User: The target is a DUF1828 domain-containing protein from Vagococcus: MTYAELLLLSDHYDDEKEFLGDGYFRLRQKDGQHYELAYLKADACGTTSVNPQITVEVIDKKVRAVSLLDLFSTPVRNISESEATETLLEQELVALVLKFKAAKDL

The starting nanobody, numbered sequentially along its chain, is: QVQLVESGGGLVQAGGSLTLSCVASGRTDSINKMGWFRQAPGKEREFVAAITTVGSYTNYADSVKGRFTISRDDAKNTVYLQMNSLKPEETAVYYCAASTTLGRMSREESYDYWGQGTQVTVSS

Computed backbone of the complex, before any changes:
Amino acid sequence: MTYAELLLLSDHYDDEKEFLGDGYFRLRQKDGQHYELAYLKADACGTTSVNPQITVEVIDKKVRAVSLLDLFSTPVRNISESEATETLLEQELVALVLKFKAAKDL
Amino acid sequence: QVQLVESGGGLVQAGGSLTLSCVASGRTDSINKMGWFRQAPGKEREFVAAITTVGSYTNYADSVKGRFTISRDDAKNTVYLQMNSLKPEETAVYYCAASTTLGRMSREESYDYWGQGTQVTVSS
């Protein structure tokens, strides 16, 4: 994910989840350096569960995936950054960004 | 903590051009975006254009695309709105706005600071 992509998506999504097609999309700024991108699906209890939510850190206009949470998958996934998970987190972030872009033809 | 002062408003003939300026002062290092909104008599305030002060991202209302250009001068903490091919229906008070967050540029709720406004009158 590039900084330019973060600026673009921040103008098209916000912290109120938005139903597009078959699920919900949310982009939330947690603080000055952290953002959450989430795709959410409806569950049987009338709530939504993240599938996934990826937290990114922004330092010097460089965007890095630092965690992934997926409460809809079986088994659930809760992945923190490490040398072993860095590639997986970045691959998942690329896929999620493409999903956000496709949902609004960006 | 941030003050915004618009200038450059006035009377212009339809088809004419005008440049608005907005100068930010105070704690300007925390500003992430600045934009322009306008309010015509008896109408709701509407989005015109916005620019990030971080990175290089702009957004324009559909009604002004191709005619209006937003730009910034970081050394002066100033944002400009170049308005070309002006129409009588663009007569309004133009407001500068700023925010410490990125958020949706077209939503006035995403802006924390507002100027006093400058009148633009486009005569037919």
């Amino acid at each position: 994910m590039t900084y330019a992509e973060l600026l673009l998506l921040s103008d098209h999504y916000d912290d109120e989840k938005e139903f597009l097609g078959d699920g919900y999309f949310r982009l939330r700024q947690k603080d000055g350096q952290h953002y959450e991108l989430a795709y959410l699906k409806a569950d049987a209890c009338g709530t939504t569960s993240v599938n996934p939510q990826i937290t990114v850190e922004v330092i010097d206009k460089k965007v890095r995936a630092v965690s992934l949470l997926d409460l809809f998958s079986t088994p659930v996934r809760n992945i923190s950054e490490s040398e072993a998970t860095e590639t997986l987190l970045e691959q998942e972030l690329v896929a999620l960004v493409l999903k956000f872009k496709a949902a609004k033809d960006l | 903590q941030v003050q915004l002062v618009e200038s450059g408003g006035g009377l212009v003939q339809a088809g004419g051009s005008l440049t608005l300026s907005c100068v930010a002062s105070g704690r300007t290092d925390s500003i992430n975006k600045m934009g322009w909104f306008r309010q015509a008599p008896g109408k709701e305030r509407e989005f015109v254009a916005a620019i990030t002060t971080v990175g290089s991202y702009t957004n324009y209302a559909d009604s002004v695309k191709g005619r209006f250009t937003i730009s910034r001068d970081d050394a002066k903490n100033t944002v400009y709105l170049q308005m070309n091919s002006l129409k009588p229906e663009e007569t309004a008070v133009y407001y500068c706005a700023a925010s410490t967050t990125l958020g949706r540029m077209s939503r006035e709720e995403s802006y924390d600071y507002w100027g006093q406004g400058t009148q633009v009158t486009v005569s037919s």

Expert: All structures and binding outcomes here are computed, with no measurements behind them.

User: Would isoleucine in place of Gly55, tryptophan in place of Tyr57 and histidine in place of Thr101 make the binder worse or better?

Expert: Far worse, by prediction. Tyr57 in CDR2 lies against target Leu7 and Leu8 and hydrogen-bonds to target Asp11, while the other two only graze the surface. The variant has no reliable pose; losing the tyrosine hydroxyl may contribute.

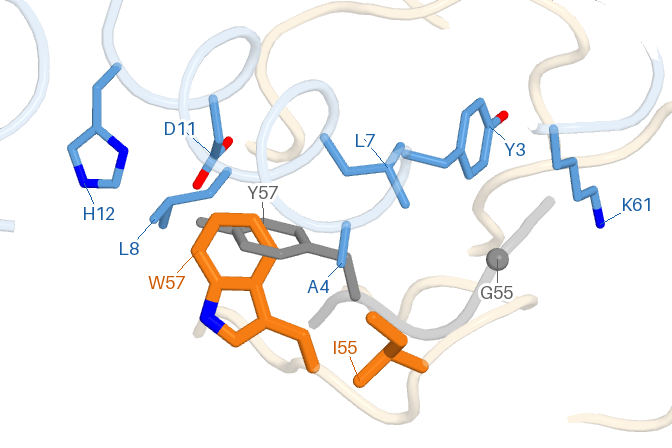
Tryptophan in place of Tyr57 and isoleucine in place of Gly55, with old side chains gray, new ones orange, and target residues including Leu7 and Asp11 blue. Throughout, dashed lines are the polar contacts of just the one model drawn; only those that persist from model to model count as bonds in the text.

User: Suppose the binder has serine in place of Asp29, isoleucine in place of Val54 and phenylalanine in place of Met105. What happens?

Expert: Predicted binding weakens greatly, leaving no dependable pose. Met105 in CDR3 rests on target Asp11 and hydrogen-bonds to it through the backbone, an arrangement a rigid ring might disturb.

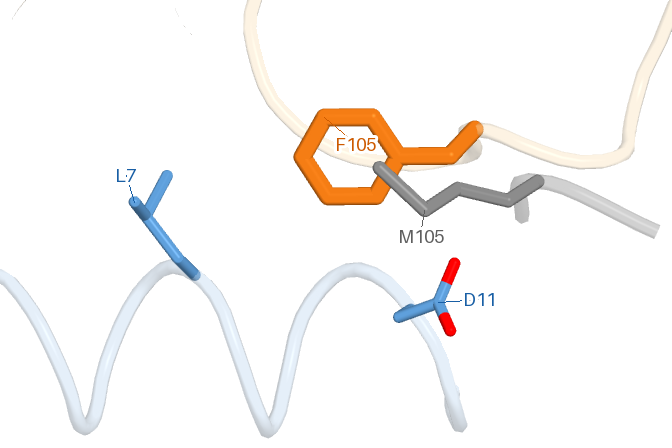
Phenylalanine in place of Met105, near target Leu7 and Asp11.

User: What's the outcome of methionine in place of Tyr57, glutamate in place of Asn59 and glutamine in place of Arg107?

Expert: No meaningful predicted shift. Methionine still covers target Leu7 and Leu8, but positions 57 and 59 lose their hydrogen bonds to target Asp11, which now faces a like charge. Salt bridges from Arg107 to target Asp14 and Arg104 to target Glu18 disappear. New contacts from binder Asp29, Asn32 and Val54 may compensate.

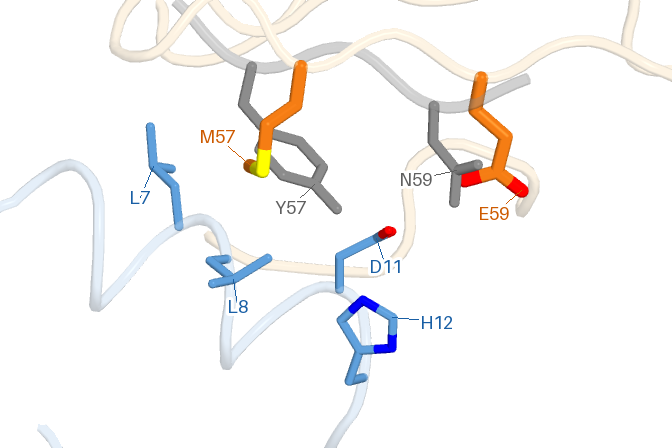
Methionine in place of Tyr57 and glutamate in place of Asn59, near target Leu7, Leu8 and Asp11.

User: With serine in place of Thr101 and histidine in place of Arg104, does binding drop?

Expert: Yes, predicted binding drops steeply, with no clear pose. Arg104 forms salt bridges with target Asp14 and Glu18 and bonds to the target's His12 backbone. Histidine, shorter and mostly neutral, probably cannot match that.

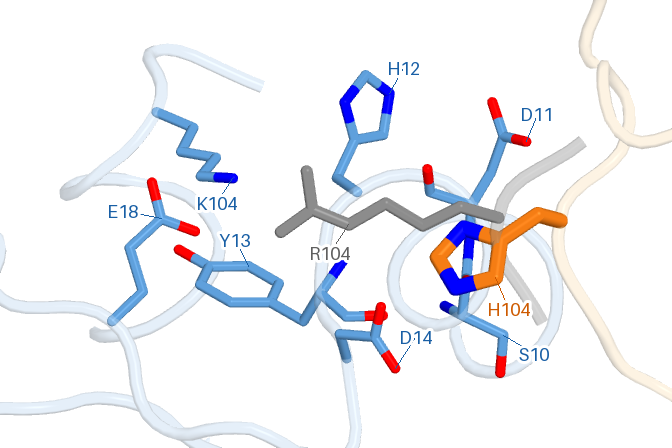
Histidine in place of Arg104, near target His12, Asp14 and Glu18.

User: How does binding shift with leucine in place of Gly103 and phenylalanine in place of Met105?

Expert: Sharply downward in the prediction, and the pose becomes uncertain. Gly103 skims target Ser10 and Asp11, so extra bulk there or at 105 could crowd the helix.

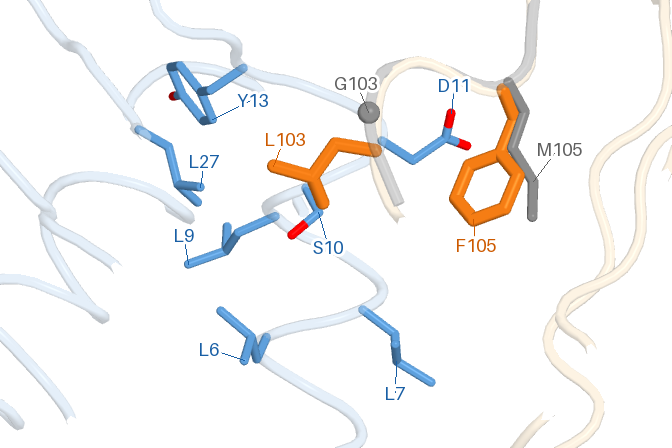
Leucine in place of Gly103 and phenylalanine in place of Met105, overlaid on the earlier pose near target Ser10 and Asp11.

User: What is expected from valine in place of Tyr57, proline in place of Arg104 and phenylalanine in place of Met105?

Expert: Greatly diminished predicted binding, without a trustworthy pose. All three original residues hydrogen-bond to the target. Valine lacks the hydroxyl, while proline removes a charge and may distort CDR3.

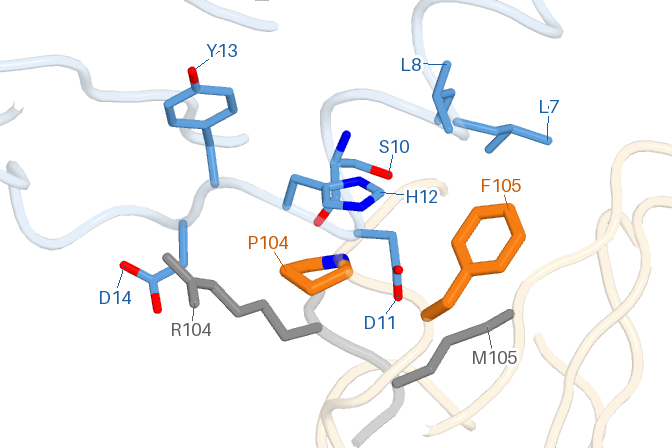
Proline in place of Arg104 and phenylalanine in place of Met105, near target Asp11 and Asp14.

User: Would phenylalanine in place of Val54 and tyrosine in place of Leu102 be worse or better?

Expert: Worse, as modelled. Leu102 nestles among target Leu7, Ser10 and Tyr35, where a larger, more polar ring may fit poorly. Val54 makes only glancing contact, and neither new ring is reliably placed.

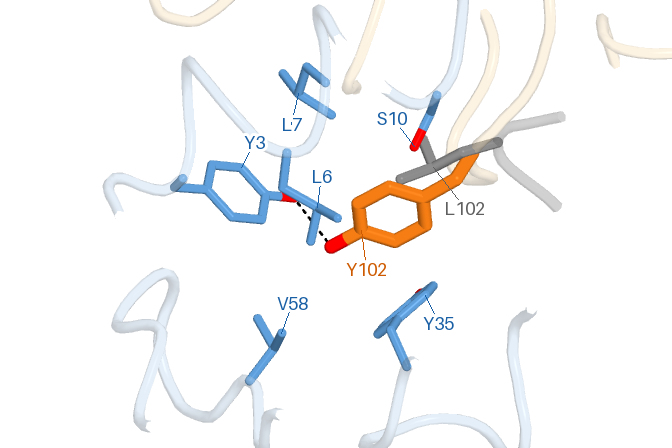
Tyrosine in place of Leu102, near target Leu7, Ser10 and Tyr35.

User: Suppose a trial puts isoleucine in place of Thr52, tryptophan in place of Ser56 and asparagine in place of Arg104. What happens?

Expert: Binding is expected to weaken severely, and no firm pose emerges. Thr52 and Ser56 merely brush target Leu7, so losing arginine's salt bridges is a plausible cause.

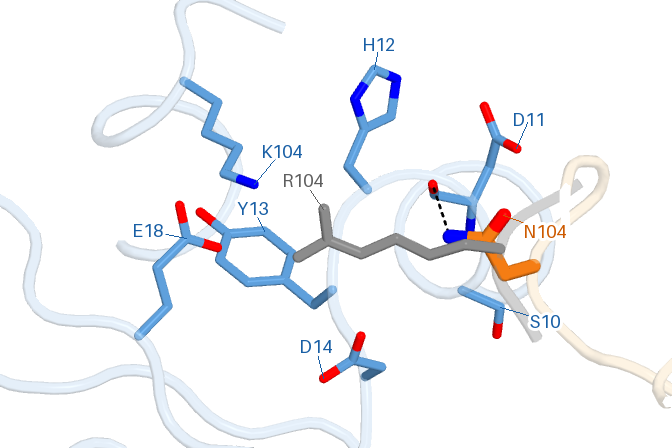
Asparagine in place of Arg104, near target Asp14 and Glu18.

User: What's the outcome of just isoleucine in place of Val54 and phenylalanine in place of Met105?

Expert: A large predicted reduction, with the pose unresolved. This pair is thus harmful even with binder Asp29 intact. Crowding at target Asp11 is a reasonable guess, though phenylalanine's effect is not isolated.

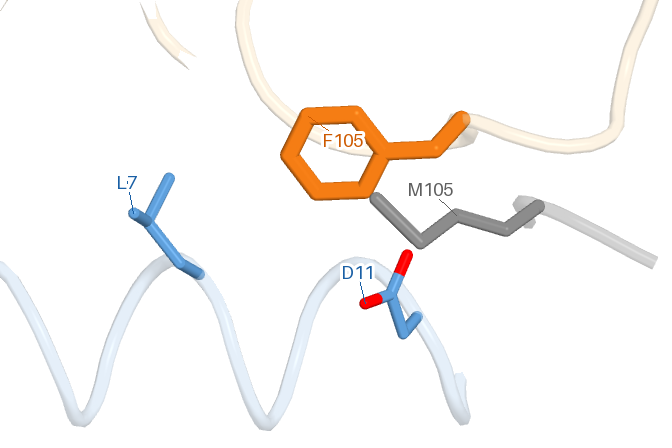
Phenylalanine in place of Met105, beside target Leu7 and Asp11.

User: Judge valine in place of Met34, proline in place of Glu108 and asparagine in place of Asp112: does binding drop?

Expert: No, predicted binding climbs, and this becomes the working design. None of these positions steadily touches the target, before or after. Elsewhere, binder Asp29, Asn32 and Val54 gain contacts with target Lys61, Leu7 and Ala4 respectively, while Tyr57 leaves target Leu7 and Arg104 leaves target Glu18. Shedding two negative charges may suit this acidic site, but the contacts alone do not explain the gain.

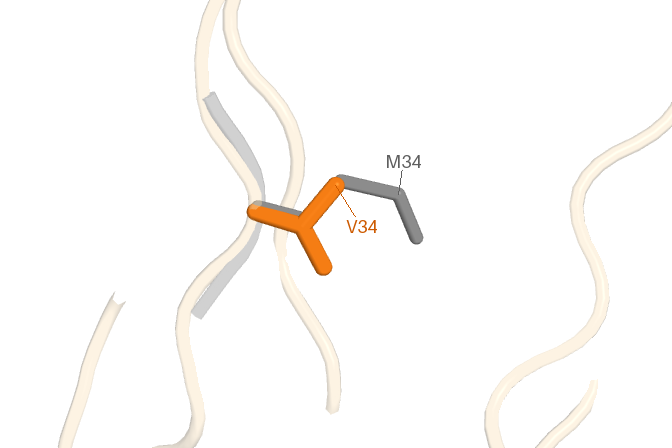
Valine in place of Met34, with the old binder overlaid on the new pose and no target residue nearby.

User: How does the working design shift with aspartate in place of Asn32, isoleucine in place of Gly103 and phenylalanine in place of Met105?

Expert: Computed binding shifts far downward, with no convincing pose. Asn32 leans on target Leu7, an unfavorable neighbor for a charge, and the bulkier CDR3 may crowd target Asp11.

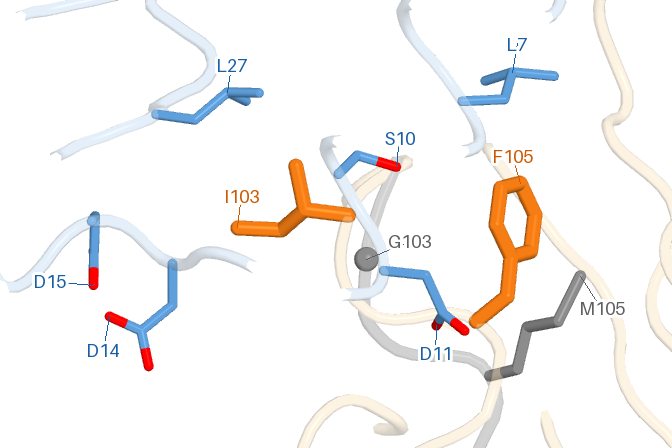
Phenylalanine in place of Met105 and isoleucine in place of Gly103, near target Ser10 and Asp11.

User: What is expected from glutamine in place of Thr52, arginine in place of Tyr57 and serine in place of Arg104?

Expert: Much weaker predicted binding. Thr52 touches target Leu7, Tyr57 covers target Leu8, Asp11 and His12, and Arg104 pairs with target Asp14. The new contacts are uncertain, but both packing and charge pairing probably suffer.

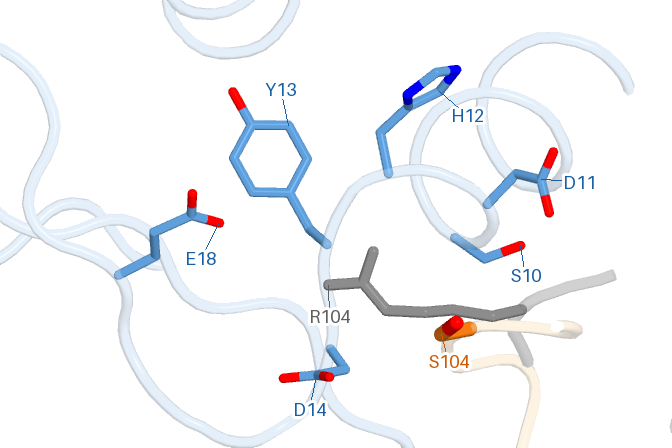
Serine in place of Arg104, near target Asp11 and Asp14.

User: Would arginine in place of Gly55 and aspartate in place of Tyr57 be worse or better?

Expert: Far worse, in a prediction with no settled pose. Aspartate would trade tyrosine's packing and hydrogen bond for likely repulsion from target Asp11. Arginine adds bulk where glycine grazes target Ala4.

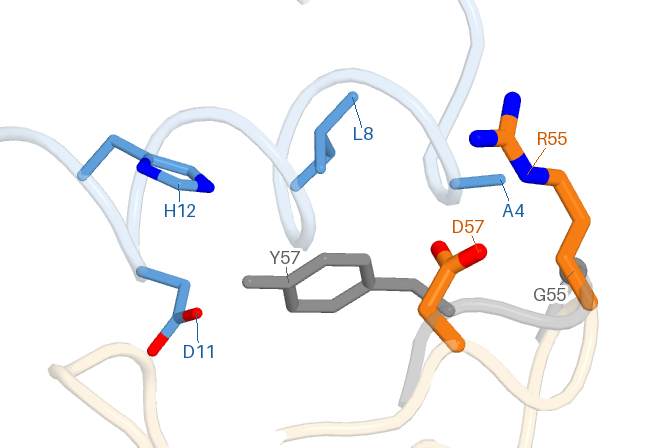
Aspartate in place of Tyr57 and arginine in place of Gly55, near target Ala4, Leu8 and Asp11.

User: Suppose there is tryptophan in place of Val54, arginine in place of Asn59 and tryptophan in place of Leu102. What happens?

Expert: Modelled binding weakens drastically, without a credible pose. Val54 fits against target Tyr3, Ala4 and Lys61, Asn59 bonds to target Asp11, and Leu102 meets target Leu6, Ser10 and Tyr35. Any of these larger replacements could overfill its space.

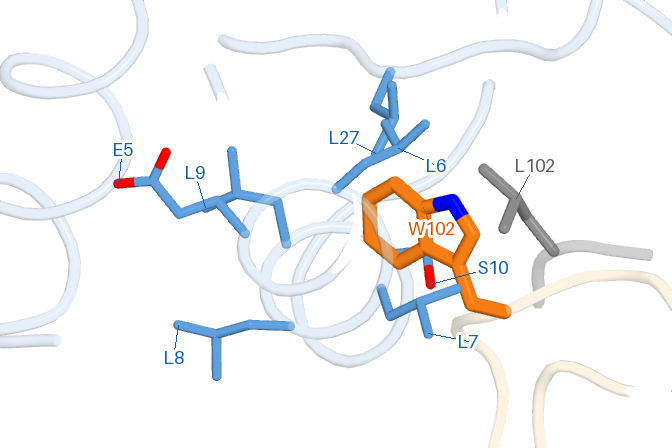
Tryptophan in place of Leu102, overlaid on the earlier pose near target Leu6 and Ser10.

User: What's the outcome of histidine in place of Asn59 and alanine in place of Ser99?

Expert: A predicted improvement, and both join the working design. Histidine keeps the hydrogen bond to target Asp11 and adds packing against it, which may explain the gain. Position 99 has no steady contact either way, but could help indirectly.

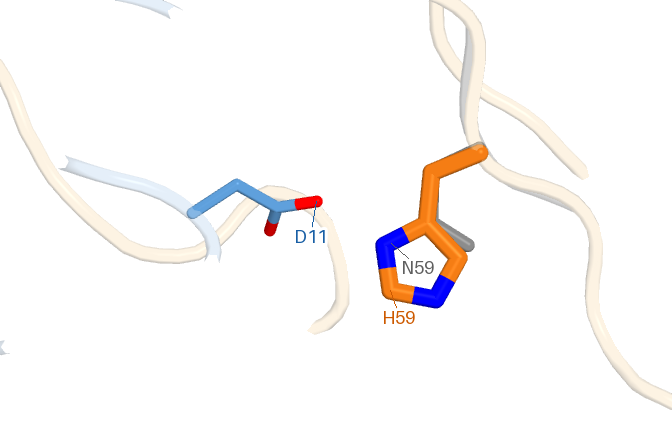
Histidine in place of Asn59, beside target Asp11.

User: With tyrosine in place of Asp29 and glutamine in place of Arg104, does binding drop?

Expert: Yes, predicted binding drops heavily, and the pose is unreliable. Asp29 makes a backbone hydrogen bond with target Lys61, which tyrosine could in principle keep. Neutral glutamine cannot preserve the salt bridge to target Asp14, perhaps the greater loss.

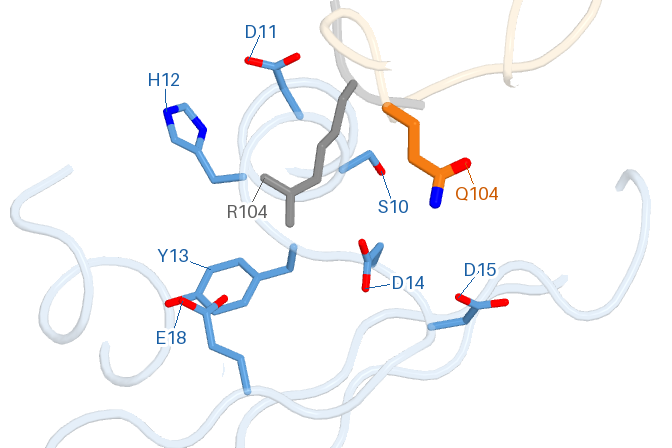
Glutamine in place of Arg104, near target His12 and Asp14.

User: Which design is best overall, and what does this target want?

Expert: The best carries Val34, His59, Ala99, Pro108 and Asn112. It is predicted to bind far better than the start, with a moderately confident interface: QVQLVESGGGLVQAGGSLTLSCVASGRTDSINKVGWFRQAPGKEREFVAAITTVGSYTHYADSVKGRFTISRDDAKNTVYLQMNSLKPEETAVYYCAAATTLGRMSRPESYNYWGQGTQVTVSS

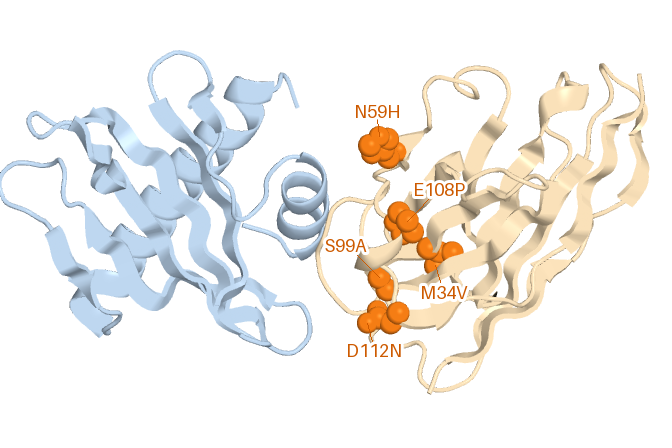
The final complex, with the target pale blue, the binder pale orange and side chains differing from the start as orange spheres.

The predictions favor surrounding target Asp11 with hydrogen bonds and packing from binder Tyr57, His59 and Met105, and meeting target Asp14 with the positive charges of Arg104 and Arg107. They favor modestly sized side chains, Asn32, Thr52, Val54 and Leu102, along the largely hydrophobic helix face around target Tyr3 and Leu7. Positions 57, 59 and 107 allow some variation.

They disfavor variants that lose Arg104, put phenylalanine at 105 or enlarge Leu102 or Gly103, although each of these replacements appears only alongside others, so its individual cost remains an inference.